Substitutions in a nanobody designed against a Campylobacter BspA family protein

The nanobody covered a patch of loops on a BspA family leucine-rich repeat surface protein from Campylobacter, where acidic and basic side chains lay among exposed aromatic rings. All structures and effects described here were predicted, and none came from a binding measurement.

Target sequence: MYSMFQGCHDFNQPLGDWDVRKVETMAGMFWGCESFNQNISKWNVGRVENMNSMFSRCYDFNQPLGDWDVRKVENMNSMFSSCKSFNQSLAKWDVKSVKSMRFMFHKCYVFNQDISKWDVRKDQYTENTFLDCPIDNSNKPKALQELSI

Starting nanobody: QVQLQESGGGLEQAGDSLRLSCAASGLILDFRLMGWFRQAPGKEREFVAYIRVSSGRQYYTNSVKGRFTISRDNAKNTVYLQMNSLKPEDTAVYYCAREKASDDMNDPYDAEYWGQGTQVTVSS

Predicted complex (target, then binder):
């Protein structure tokens, strides 16, 4: 499902009943789908390894994803970049397999959910994960919190 | 190039209203979002409001919902911010901004265009 709806600015059709159990990549699937806001919380993403830019520039997107099993995902770069409306809990996500989350919440102007318990390691790439994101420092993964002196 | 000019800033009392304008001149690019940010002294610049060019859909930061309204006049290439029920915490320099999104899904950066800012001061 690589880039399946890429650049479809007005795309917002129901997809909640799709069987995605065998899908291994969703990279760029909704990239630039400015109007996309369909409930896909029931998708079984347990085989997905790549979610690079999956919701990038989905300006309207704000659907629950907290129950997704993301344990096999290795790439979350820019996954929610410029999701201007997104503010759903991801607290239960297990991100230990993620190799890179660079720019993951870049320009998520309303995102402020508690992900402080994410186990983020030094060998993961995390540059600019929260660039231009107003998330409270205490809600960031502990490894990414800025020290106050 | 594109030049953005804010106007309408000033000194107001809490509870009053103020309307900001942002006119664009120069070459007009295919912008996706137009809007407003603000920066209080000693703080980072923060998002206030956007309007989506394609649909006119509006996005607001939580602290201004119900009080501020973004709008546009395409004929004048101008974006407005109507600021009602002003509070002292709204005191800031207000910047208009426009974004032209990258066409490359692997490029996390958008081209951003900013005005010079207009001061809004709200006394208690």
């Amino acid at each position: 499902m690589y880039s399946m709806f890429q650049g479809c600015h007005d795309f917002n059709q129901p997809l909640g009943d799709w069987d995605v159990r065998k899908v291994e990549t969703m990279a760029g699937m909704f990239w630039g789908c400015e109007s996309f806001n369909q409930n896909i919380s029931k998708w079984n993403v347990g085989r997905v390894e790549n979610m690079n830019s999956m919701f990038s520039r989905c300006y309207d997107f704000n659907q629950p994803l907290g129950d997704w099993d993301v344990r096999k995902v290795e790439n979350m770069n820019s996954m929610f970049s410029s999701c201007k409306s997104f503010n759903q809990s991801l607290a239960k996500w297990d991100v230990k397999s993620v190799k890179s989350m660079r720019f993951m919440f870049h320009k998520c102007y309303v995102f402020n959910q508690d992900i402080s318990k994410w186990d983020v390691r030094k060998d993961q790439y995390t540059e600019n994960t929260f660039l231009d994101c107003p998330i409270d420092n205490s809600n960031k993964p502990k490894a990414l919190q800025e020290l106050s002196i | 190039q594109v030049q953005l000019q804010e106007s309408g800033g000033g000194l107001e009392q809490a509870g009053d209203s103020l309307r900001l304008s942002c006119a664009a001149s120069g070459l007009i690019l295919d912008f996706r979002l137009m809007g407003w940010f603000r920066q209080a002294p000693g703080k980072e610049r923060e998002f206030v409001a956007y309007i989506r060019v394609s649909s006119g859909r509006q996005y607001y930061t939580n602290s201004v919902k119900g009080r501020f309204t973004i709008s546009r006049d395409n004929a004048k290439n101008t974006v407005y911010l109507q600021m009602n029920s002003l509070k002292p915490e709204d005191t800031a320099v207000y910047y208009c901004a426009r974004e032209k999104a990258s066409d490359d899904m692997n490029d996390p950066y958008d081209a951003e265009y900013w005005g010079q800012g207009t001061q809004v001061t709200v006394s208690s």

Residues were numbered sequentially along each chain, not by an antibody scheme. All substitutions were in the binder, and each mutant was made from, and compared with, the best design so far.

R52Y/S102V was much less likely to bind, by the model, than the starting design. In CDR2, binder R52 had formed a salt bridge with target D60 and hydrogen bonds to S35 and the E34 backbone, while S102 in CDR3 only grazed the target. The mutant had no reliable pose, and the two substitutions could not be separated.

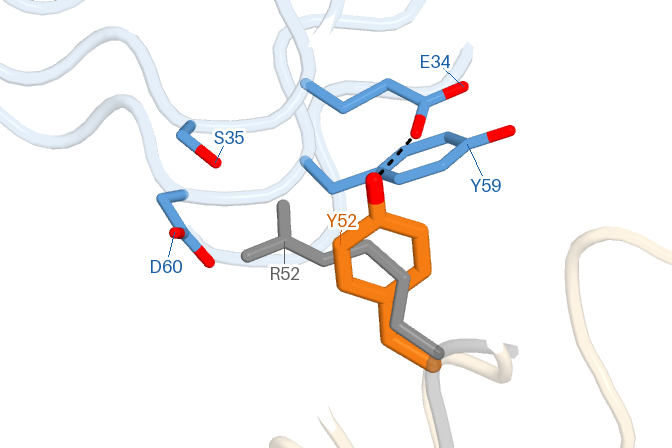
R52Y beside target E34, S35, Y59 and D60, with the old side chain gray, the new one orange and target residues blue. In every panel, a dashed line is a polar contact in that particular model; some don't hold up in repeat predictions, and the text doesn't count them.

E99R sharply lowered the predicted chance of binding, and the model could not place the nanobody with confidence. Binder E99 in CDR3 had formed salt bridges with target K84 and K107. Arginine would remove both and probably repel the lysines.

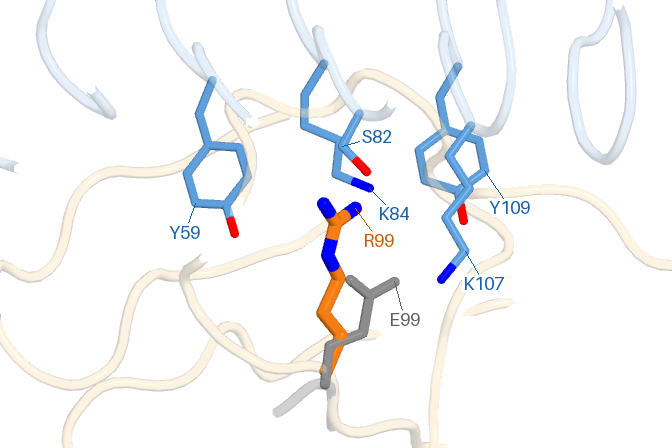
E99R laid onto the earlier pose, near target Y59, K84 and K107.

With Y109T, the model found binding far less likely and gave no dependable pose. Binder Y109 in CDR3 had rested against target F103, an aromatic contact that the small, polar threonine presumably could not replace.

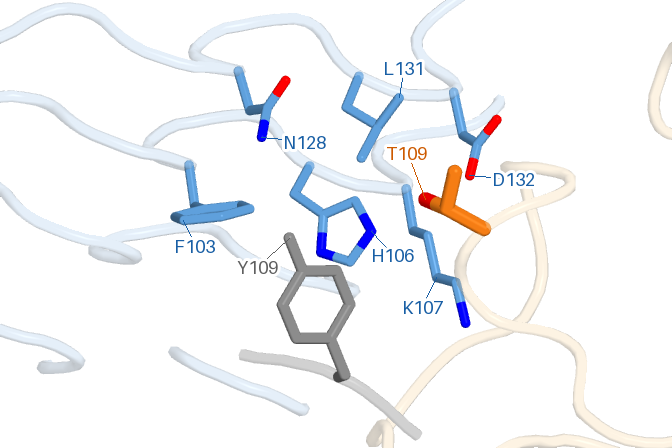
Y109T laid onto the earlier pose, near target F103, H106 and K107.

D104V also made predicted binding far less likely, leaving the pose uncertain. Binder D104 had only brushed target W31, so its contacts did not explain the loss. It may have helped to shape CDR3.

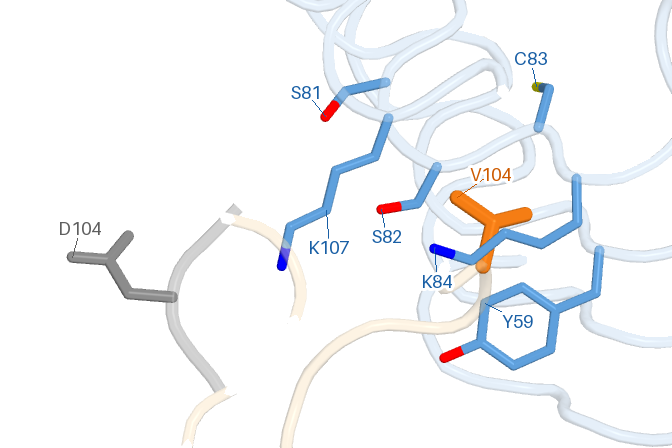
D104V laid onto the earlier pose, near target Y59, S82, K84 and K107.

The R52E mutant was less likely to bind, by the model. Glutamate still lay against target E34 and Y59, but it lost arginine's hydrogen bonds and salt bridge, and binder Y59 lost contact with target Y59. Its negative charge, close to target E34 and D60, was probably unwelcome.

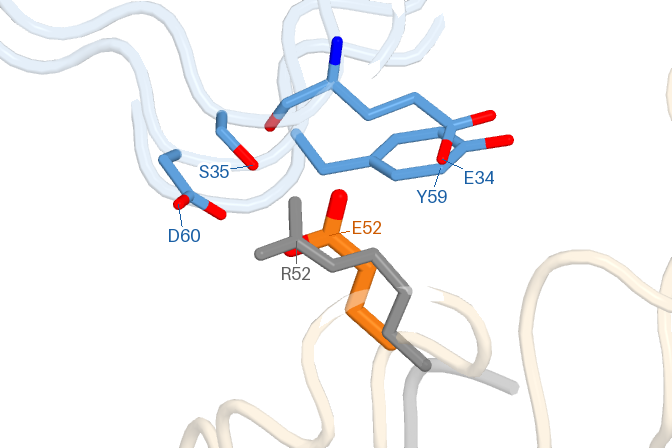
R52E with target E34, S35, Y59 and D60.

R52H raised the modelled likelihood of binding and became the best design so far. Histidine hydrogen-bonded to target E34 and sat against Y59, although the salt bridge to D60 disappeared, as did the bond from binder S54 to target E34. A full positive charge thus seemed unnecessary, and a compact ring able to donate a hydrogen bond may have fitted better.

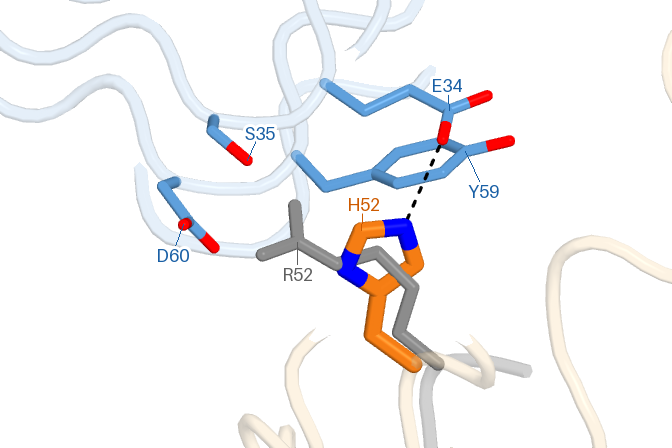
R52H with target E34, S35, Y59 and D60.

For S54L/Y109S, the predicted chance of binding fell steeply, and no trustworthy pose emerged. Binder S54 in CDR2 had been in only marginal contact with target D10. Losing the ring that met target F103 would echo Y109T, but the leucine may also have contributed.

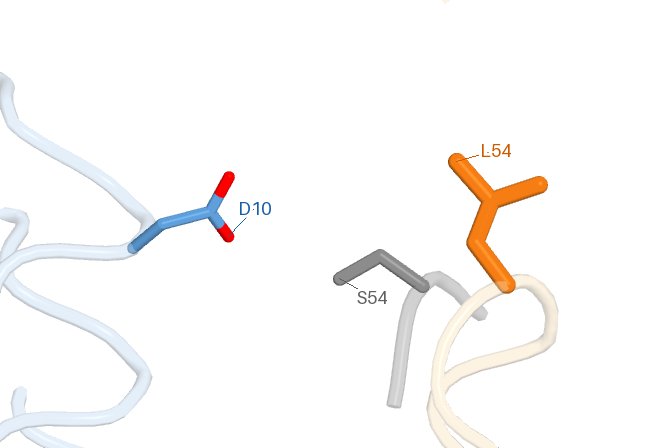
S54L laid onto the earlier pose, near target D10.

The model rated Y50V/M105I less likely to bind. Binder Y50 in CDR2 had lain against target K84 and Y109, whereas valine scarcely reached the latter. In CDR3, methionine had spanned target Y2, G28 and W31, with a backbone hydrogen bond to S53, and isoleucine kept only W31. Either loss of reach could have been responsible.

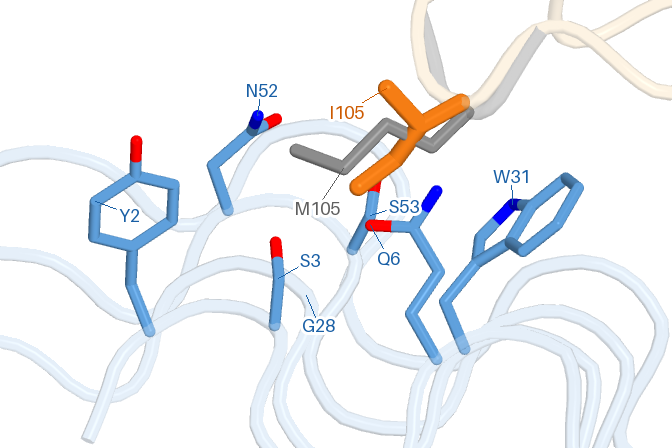
M105I with target Y2, G28, W31 and S53.

R57H left the predicted likelihood of binding about the same and was not retained. This CDR2 position stayed against target D60, exchanging a salt bridge for a hydrogen bond, which apparently served about equally well.

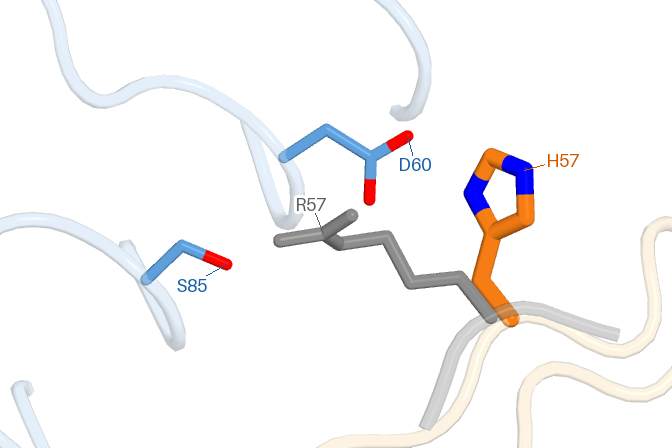
R57H with target D60 and S85.

D104E made binding less likely, by the model. Like aspartate, glutamate hardly met target W31, and binder M105 even gained contact with target S53, so the contacts offered no explanation. Together with D104V, this suggested that aspartate's length mattered as well as its charge.

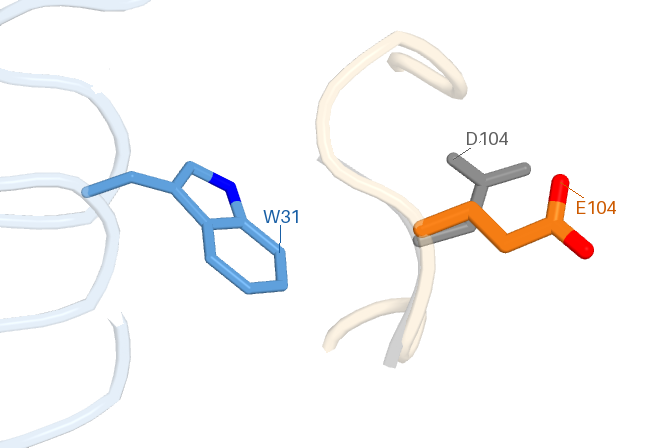
D104E beside target W31.

R57H/A101P was more likely to bind, by the model, and both substitutions were carried forward. Binder H57 again hydrogen-bonded to target D60, proline rested on target R57 as alanine had, and binder M105 gained contact with target S53. Because R57H alone had been neutral, the gain pointed to proline, at least in this pairing. It perhaps stiffened CDR3 in a suitable shape.

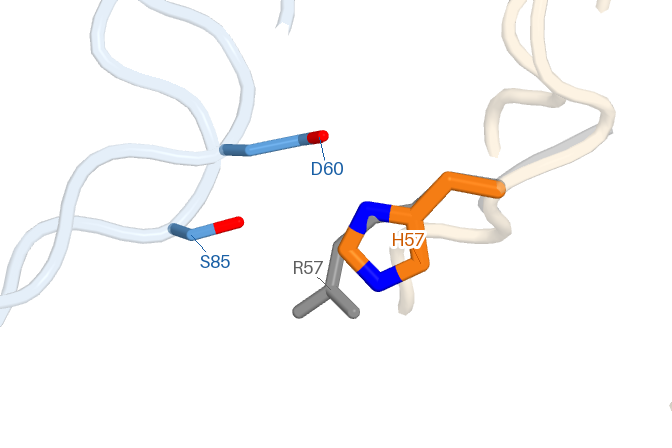
R57H in the double mutant, with target D60 and S85.

Predicted binding became less likely with S55G/Y59V, both in CDR2. Neither serine nor glycine at 55 held a steady target contact. Binder Y59 had touched target Y59, D60 and K84 and hydrogen-bonded to D60, whereas valine met K84, S85 and V110. The cost could have come from the smaller side chain or from glycine loosening the loop.

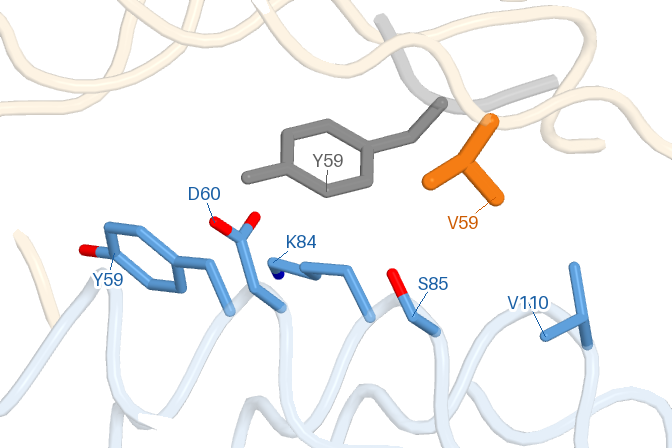
Y59V with target Y59, D60, K84, S85 and V110.

R32A/P108N reduced the modelled chance of binding. In CDR1, binder R32 had formed a salt bridge with target E34 and a hydrogen bond to H9, while alanine only touched target Y59. In CDR3, asparagine traded proline's contact with target F103 and backbone bond to H106 for a hydrogen bond to S78. Binder M105 also lost target Y2 and S53, and neither substitution could be singled out.

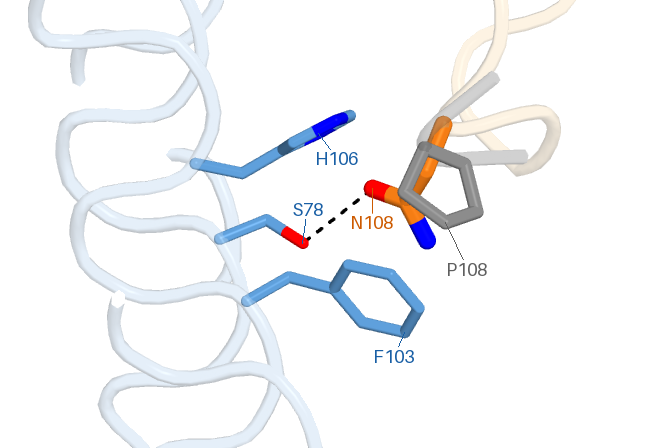
P108N with target S78, F103 and H106.

S54G/P101M was less likely to bind in the prediction. Glycine gave up serine's faint contacts with target D10 and E34, and methionine still lay on target R57. Elsewhere, binder D110 lost its salt bridge to target K107, and binder H52 and M105 lost packing on target E34 and S53, respectively. Both substitutions may have made their loops more flexible.

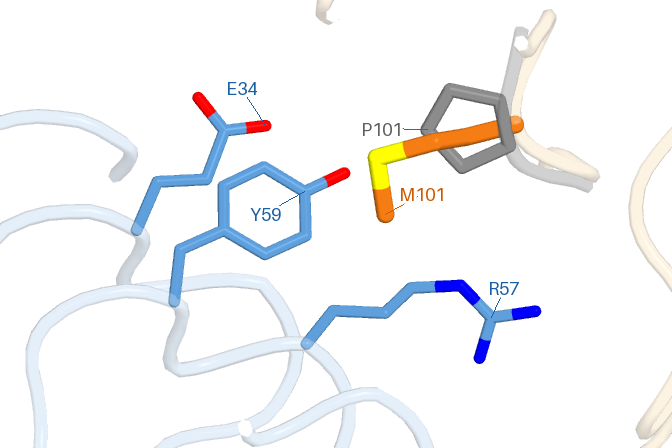
P101M with target E34, R57 and Y59.

L33I, in CDR1, lowered the likelihood of binding, by the model. Isoleucine kept leucine's contact with target Y59 and added K84, and binder Y50 gained hydrogen bonds. However, binder Y59 lost target Y59 and K84, and binder M105 lost its backbone bond to target S53. Branching nearer the backbone may have displaced neighbouring residues.

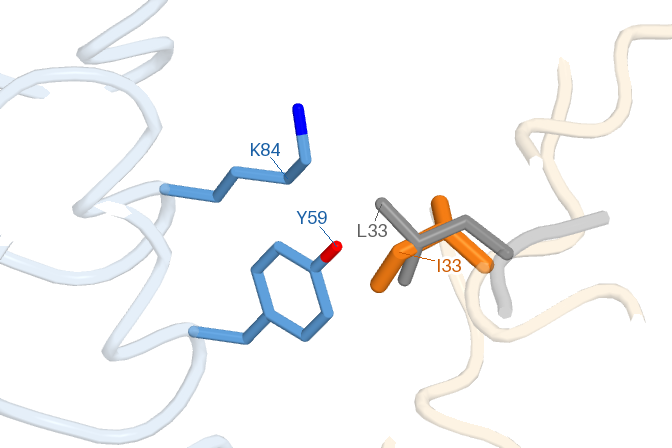
L33I with target Y59 and K84.

The model judged Y59I more likely to bind, and it became the best design so far. Of tyrosine's target contacts, isoleucine kept only K84. Binder L33 gained target K84 and framework F47 gained target V110, while binder H57 lost its hydrogen bond to target D60 and binder E99 its salt bridge to target K107. Closer nonpolar packing may have outweighed these losses. Tyrosine's bond to D60 appeared dispensable, so its loss was an unlikely explanation for S55G/Y59V.

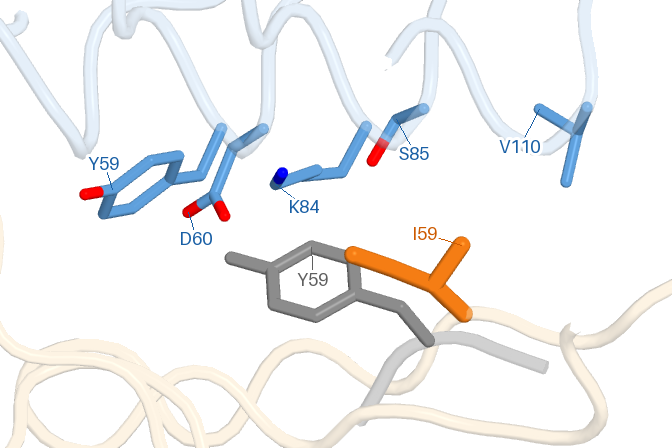
Y59I with target Y59, D60, K84, S85 and V110.

H52K/E99Y was far less likely to bind, by the model, and had no credible pose. Binder H52 had by then been hydrogen-bonded to target E34 and D60, and binder E99 paired with target K84. Losing that acid would be consistent with E99R, but the lysine's share was unknown.

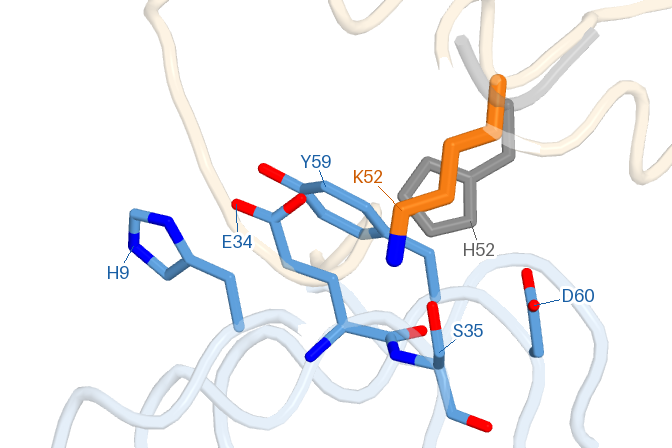
H52K laid onto the earlier pose, near target E34, S35, Y59 and D60.

The best design overall carried R52H/R57H/Y59I/A101P. It had a confidently predicted interface and was much more likely to bind, by the model, than the starting nanobody.

Final nanobody: QVQLQESGGGLEQAGDSLRLSCAASGLILDFRLMGWFRQAPGKEREFVAYIHVSSGHQIYTNSVKGRFTISRDNAKNTVYLQMNSLKPEDTAVYYCAREKPSDDMNDPYDAEYWGQGTQVTVSS

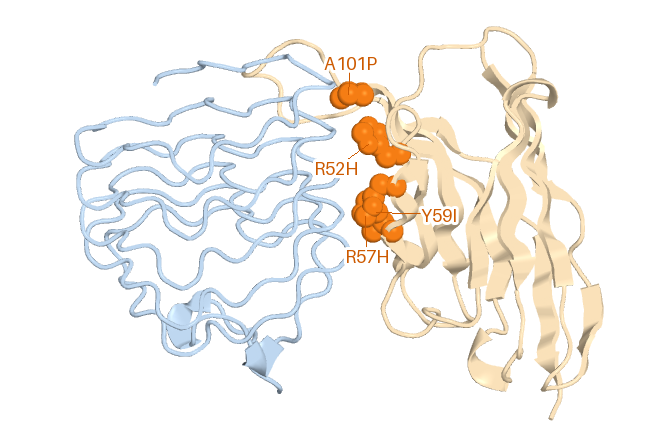
The final complex, with the target pale blue, the binder pale orange and side chains differing from the start as orange spheres.

The predictions favored a binder that answered two oppositely charged areas of this target. At target E34 and D60, they favored hydrogen-bond donors: histidine at binder 52, histidine or arginine at 57, and the retained R32. Target K84, R57 and K107 were met by binder E99, D110 and E112, respectively, although only E99 was varied. Nonpolar contact came from binder I59 and L33 on target K84, binder M105 on target W31, and binder F37, F47 and Y50 on target Y109. Within CDR3, the model preferred proline at 101, aspartate at 104 and tyrosine at 109, even though the last two had no prominent target contact in the final pose. It disfavored an acid at binder 52, a base at 99, isoleucine at 33, replacement of D104 and small polar side chains at 109.